Substitutions in a minibinder against an IS66 family transposase

An aspartate stands out at one end of the largely hydrophobic, mostly helical site on this target, an IS66 family transposase from Betaproteobacteria. All structures and binding changes described here were computed, not measured.

Target sequence, possibly a single domain: MVPLRRRSREFPAHLPREVVEHKPQGCDCPECGGRLRKLGEDASEMLDYVPGYFRVIRHVRPRLSCSRCAKVVQEAAPSRPIARGMAAAGLLAQVVVAKYADHTPLYRQAGIYRRAGIELDRATLASWVRESAALLQPLADAVGRYVREAQKIHTDDT

Starting 65-residue minibinder: GWEKNRAQLFRLIQEFRQIRAESEVLSVELGVSITPDGNIRMTFEIETDKGIRIITVEFVVDDNQ

The predicted pose of the binder on its target:
Amino acid sequence: MVPLRRRSREFPAHLPREVVEHKPQGCDCPECGGRLRKLGEDASEMLDYVPGYFRVIRHVRPRLSCSRCAKVVQEAAPSRPIARGMAAAGLLAQVVVAKYADHTPLYRQAGIYRRAGIELDRATLASWVRESAALLQPLADAVGRYVREAQKIHTDDT
Amino acid sequence: GWEKNRAQLFRLIQEFRQIRAESEVLSVELGVSITPDGNIRMTFEIETDKGIRIITVEFVVDDNQ
Repeated sequence: MVPLRRRSREFPAHLPREVVEHKPQGCDCPECGGRLRKLGEDASEMLDYVPGYFRVIRHVRPRLSCSRCAKVVQEAAPSRPIARGMAAAGLLAQVVVAKYADHTPLYRQAGIYRRAGIELDRATLASWVRESAALLQPLADAVGRYVREAQKIHTDDT
Repeated sequence: GWEKNRAQLFRLIQEFRQIRAESEVLSVELGVSITPDGNIRMTFEIETDKGIRIITVEFVVDDNQ
């Protein structure tokens, strides 16, 4: 008896899916030049936020085989903002902007997302904020240098 | 005013986060200018191991903020 499986149970089915296909360049086997045919595919999903709603990015990676030499060809999975993480860049941006620009503390954010059917606990949101602060530091440094250079020019005139 | 500025901030963070996911950021340079409409334009020039990336955002100046 073969069990029926649902791999996307983490994200509600009603959320819109944006499908991104990652297939090899070209139509021919890189080893022998034979025609590639589709064997199947691997899929993984990430949760994203666009202004006003959640969406799911569904990354699809077809597995292809050469009809002549049987070599299997498949494009690598795309890089993620957090290694092995579920969150795409828009969701991470939403959490940071809501916290610091909208003054919405993380516990309130968790409640808001839960009402939209997305379970994200406060500890997860806090770890995303800490990681985002580290990753955004080069932007903050560039702003800081710009501000200090403007102040230095003014101070030198004094 | 605020709605536009929030959207620009969201876009800046989202785009930079995506660049960090795809490449190694080597340096960031910021240029600031005033547009003909009186808005503040911020241009981030981002050097990566895979080339130069540019993020430009514009913030509306509003005295009723």

The binder laid its first helix across the site, with further contacts from its strand residues Val28, Leu30, Val32 and Phe44. Each variant was made from the best design so far and compared with it.

Variant 1. Changing binder Phe10 to Leu made computed binding drop sharply. The ring had rested against target Pro51, Gly90, Ala93 and Gln94, and without it no reliable complex was obtained. Leucine was probably too short to span this gap between loop and helix.

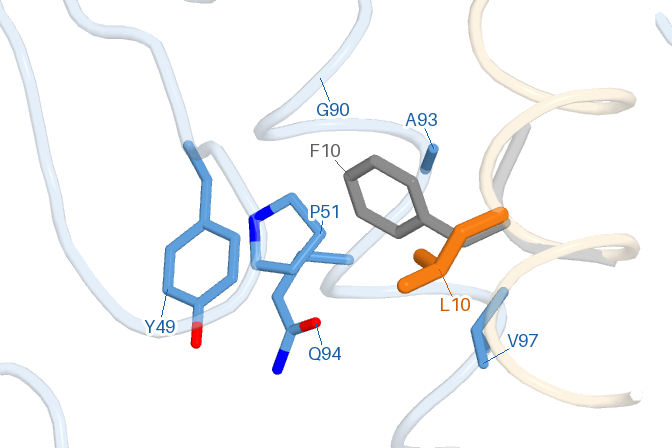
Phe10 to Leu, overlaid on the earlier pose near target Pro51, Gly90 and Gln94, with the old side chain gray, the new one orange and the target blue. The close-ups each come from a single predicted structure, whose polar contacts are dashed; the text follows the consensus of the predictions, so the two can differ.

Variant 2. Binder Arg6 to Glu was strongly disfavored by the calculation. Arginine had formed a salt bridge with target Asp102, hydrogen-bonded to Gln94 and leaned on Val97. The variant could not be placed with confidence, plausibly because two negative charges would have faced each other.

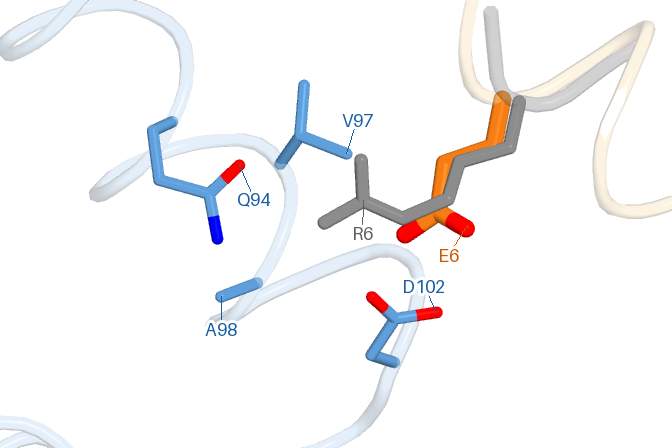
Arg6 to Glu, with target Gln94, Val97 and Asp102.

Variant 3. With Ile13 changed to Ser, the binder was predicted to bind far more weakly. Isoleucine had sat mid-helix between target Ala93 and Leu136. No dependable binding mode emerged, and a small polar side chain likely left that hydrophobic space unfilled.

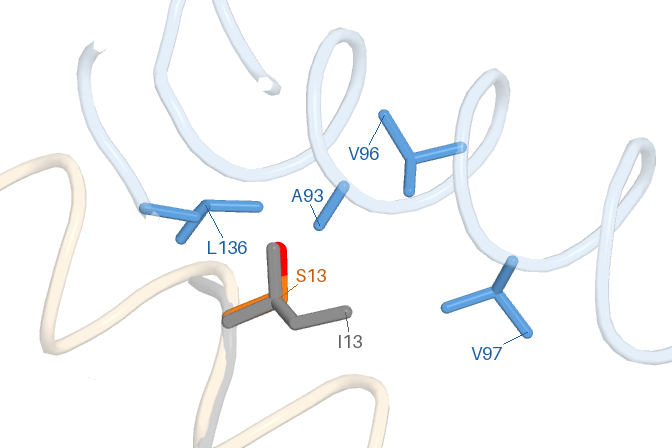
Ile13 to Ser, overlaid on the earlier pose near target Ala93 and Leu136.

Variant 4. Binder Phe16 to Lys ranked much lower. The ring had covered target Leu136, Pro138 and Leu139, whereas the variant's position on the target was uncertain. Burying a charge against this nonpolar patch would presumably be costly.

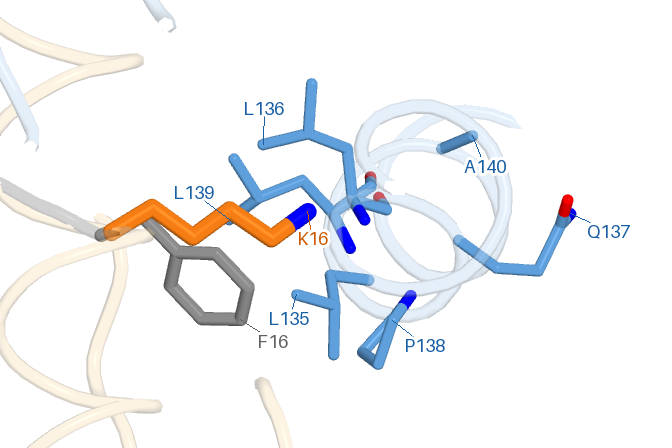
Phe16 to Lys, overlaid on the earlier pose near target Leu136, Pro138 and Leu139.

Variant 5. Binder Gln14 to Ser together with Phe16 to Tyr was predicted to bind more tightly, and both were carried forward. Glutamine had lain against target Ala89 and Gly90, while serine only grazed them and Ala93. Tyrosine kept target Leu136 and Leu139 but lost Pro138. Elsewhere, binder Arg17 gained a hydrogen bond to the backbone of target Pro81, and binder Val28 reached target Leu139. The helix may have settled a little better, though neither substitution could be credited alone.

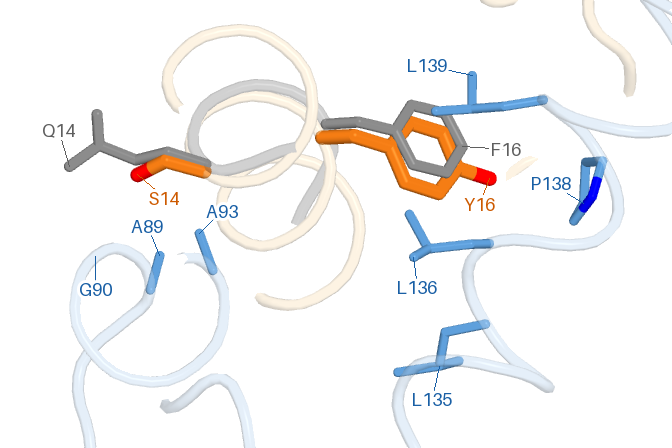
Gln14 to Ser and Phe16 to Tyr, with target Ala89, Gly90, Leu136 and Leu139.

Variant 6. Binder Ile13 to Leu was predicted to be very damaging. Leucine still met target Leu136 but traded Ala93 for Val96, and binder Arg17 and Ala21 lost their hydrogen bonds to target Pro81 and Ser79. Moving the side chain's branch point may have nudged the helix away from that loop, so hydrophobicity alone seemed insufficient.

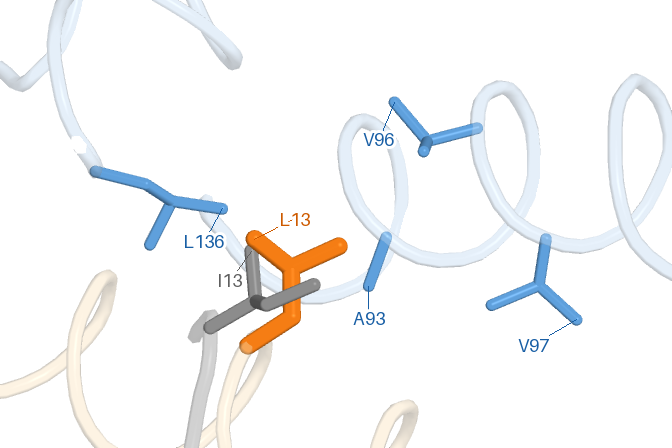
Ile13 to Leu, with target Ala93, Val96 and Leu136.

Variant 7. Pairing binder Arg6 to Tyr with Phe44 to Leu sent computed binding far down, with no trustworthy pose. Tyrosine could not reproduce the salt bridge to target Asp102, and leucine offered less bulk where the second strand had met target Leu139 and Val143. Either loss could have been responsible.

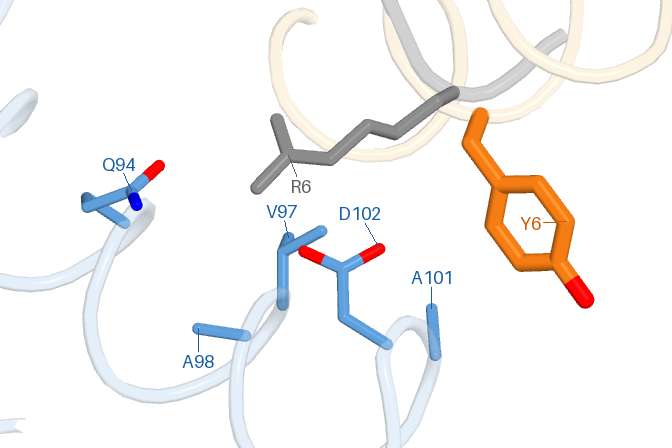
Arg6 to Tyr, overlaid on the earlier pose near target Gln94, Val97 and Asp102.

Variant 8. Binder Arg20 to Met with Val32 to Ile ranked far lower. Methionine settled against target Leu135, which arginine only brushed in the best design so far, and isoleucine met target Tyr146 as valine had. These contacts did not explain the drop.

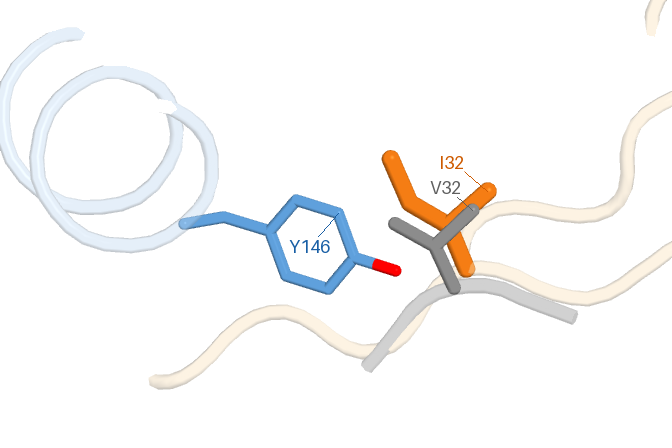
Val32 to Ile, with target Tyr146.

Variant 9. Binder Arg17 to Lys was heavily disfavored by the calculation. Lysine stayed against target Ala89 and Leu92 and kept the hydrogen bond to Ser132. It lost the salt bridge to Glu131, the hydrogen bond to the Pro81 backbone and the Leu135 contact. A charge left among nonpolar neighbors with fewer partners may have been the problem.

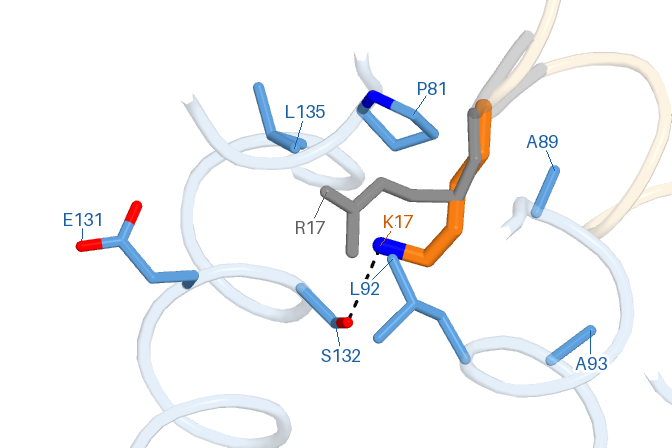
Arg17 to Lys, with target Pro81, Leu92, Glu131 and Ser132.

Variant 10. Changing binder Arg6 to Met gave much weaker predicted binding and no convincing complex. Methionine is long and flexible, but it could not replace arginine's polar bonds to target Gln94 and Asp102. This suggested that avoiding charge repulsion was not enough, and that those bonds mattered in themselves.

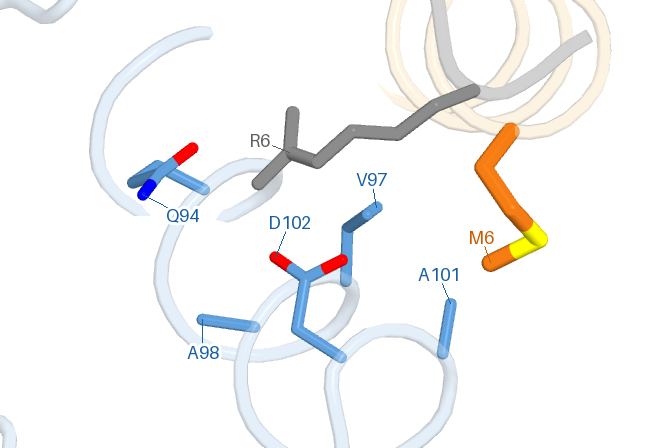
Arg6 to Met, overlaid on the earlier pose near target Gln94 and Asp102.

Variant 11. Binder Ser14 to Val was predicted to be tolerated, ranking about the same, and was not kept. Valine made firmer contact with target Ala89 and binder Tyr16 reached target Leu135, but binder Arg17 and Ala21 lost their interactions with target Pro81. The gains and losses may have cancelled.

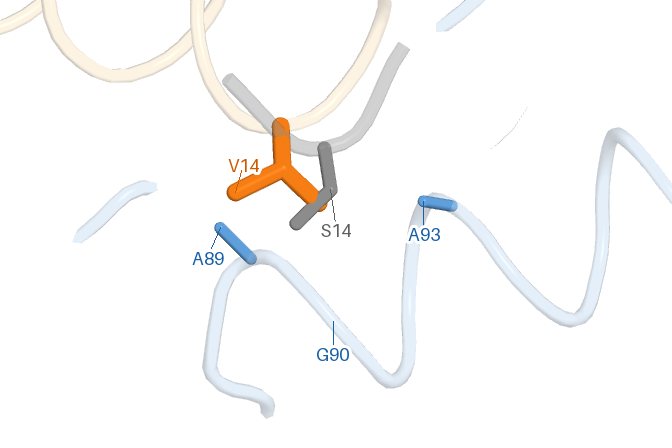
Ser14 to Val, with target Ala89, Gly90 and Ala93.

Variant 12. On changing binder Tyr16 to Arg, computed binding fell steeply. The ring had lain over target Leu136 and Leu139, and the variant had no well-defined placement. As with lysine, a positive charge appeared to suit these leucines poorly.

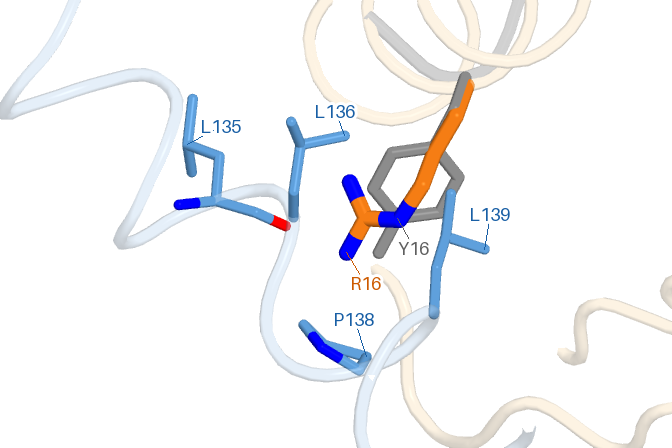
Tyr16 to Arg, overlaid on the earlier pose near target Leu136 and Leu139.

Variant 13. Binder Ser14 to Asp plus Val32 to Pro was predicted to be severely damaging. Aspartate scarcely reached target Ala89, and proline still met target Tyr146. Binder Tyr16 gained target Leu135, while binder Arg17 lost its hydrogen bond to target Pro81. Proline lacks a backbone NH and may have disturbed the strand, or the aspartate may have been poorly solvated, but the two effects could not be separated.

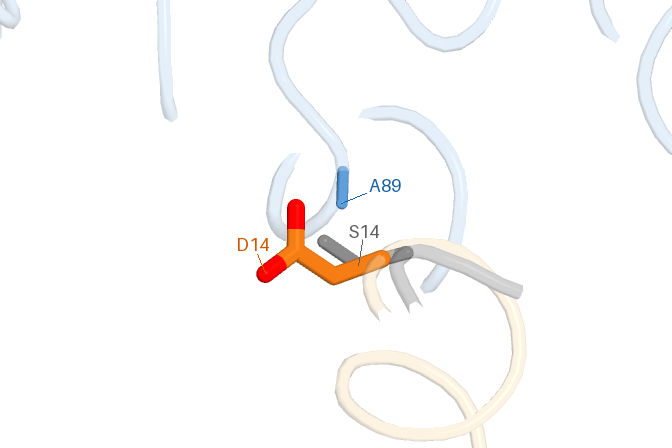
Ser14 to Asp near target Ala89, with the old binder overlaid on the new pose.

Variant 14. Binder Phe10 to Met was predicted to bind more weakly. Methionine kept target Ala93 and Gln94 and added Val97, but gave up Tyr49, Pro51 and Gly90. Farther along, the binder helix gained contacts with target Ser79 and Leu135 and lost its hold on Pro81. A flexible chain seemed only a partial stand-in for the broad ring.

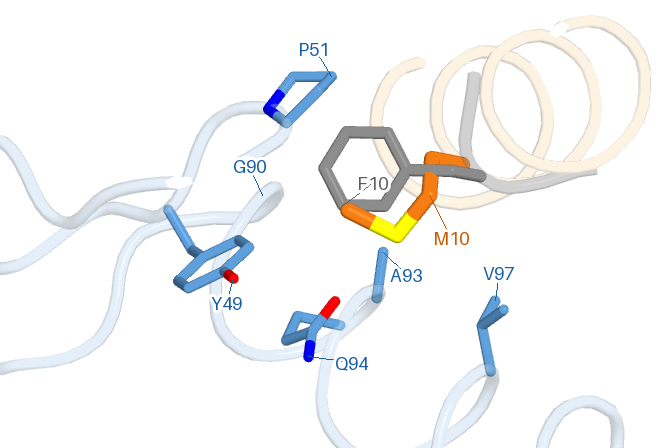
Phe10 to Met, with target Tyr49, Pro51, Ala93, Gln94 and Val97.

Variant 15. Binder Arg20 to Phe combined with Phe44 to Ile was strongly disfavored by the calculation. The new ring made fuller contact with target Leu135, while isoleucine kept target Leu139 but no longer reached Val143. That gap may have contributed, although removing the arginine could also have hurt.

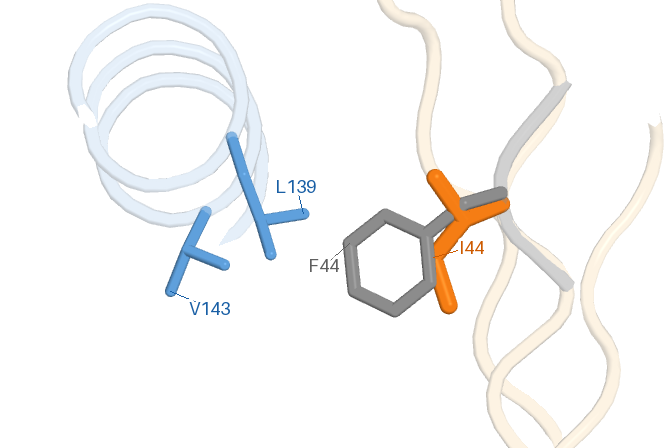
Phe44 to Ile, with target Leu139 and Val143.

Variant 16. Binder Arg17 to Ile raised computed binding and was kept. Arginine's polar bonds to target Glu131, Ser132 and Pro81 disappeared, as did its Leu135 contact, and isoleucine nestled among Pro81, Ala89, Leu92 and Leu136. Binder Val28 and Leu30 lost touch with target Leu139 and Ala142, respectively. The salt bridge was evidently dispensable, probably because a hydrophobic side chain could fill this pocket without the cost of burying a charge.

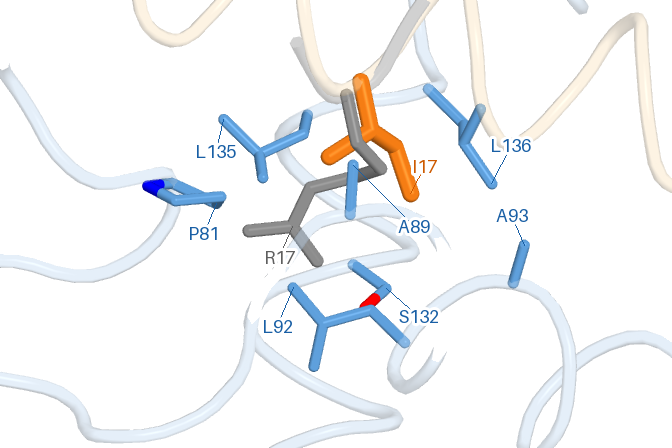
Arg17 to Ile, with target Pro81, Ala89, Leu92 and Leu136.

The best design overall carried Gln14 to Ser, Phe16 to Tyr and Arg17 to Ile. It ranked far above the start, and its interface was predicted with confidence.

Final sequence: GWEKNRAQLFRLISEYIQIRAESEVLSVELGVSITPDGNIRMTFEIETDKGIRIITVEFVVDDNQ

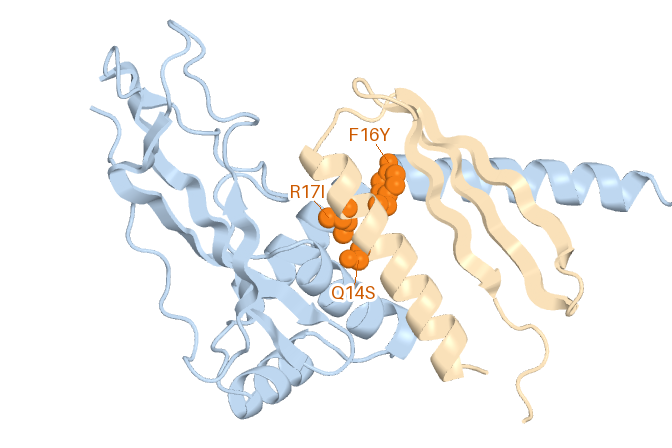
The final complex, with the target pale blue, the binder pale orange and the side chains changed from the start as orange spheres.

Against this target, the predictions favored a hydrophobic helix face with a charged anchor, binder Arg6, paired with target Asp102 and Gln94. Along that face they favored Phe10 reaching target Tyr49 and Pro51, Ile13 between target Ala93 and Leu136, an aromatic ring at position 16 over target Leu136 and Leu139, and Ile17 beside target Leu92. Binder position 14 accepted serine or valine.

The predictions disfavored glutamate or methionine at binder position 6, a nonaromatic side chain at 10, serine or even leucine at 13, a positive charge at 16 and lysine at 17. Binder Arg20, Val32 and Phe44 were changed only in double substitutions, all of which ranked far lower, so the predictions supported keeping them without showing what each contributed.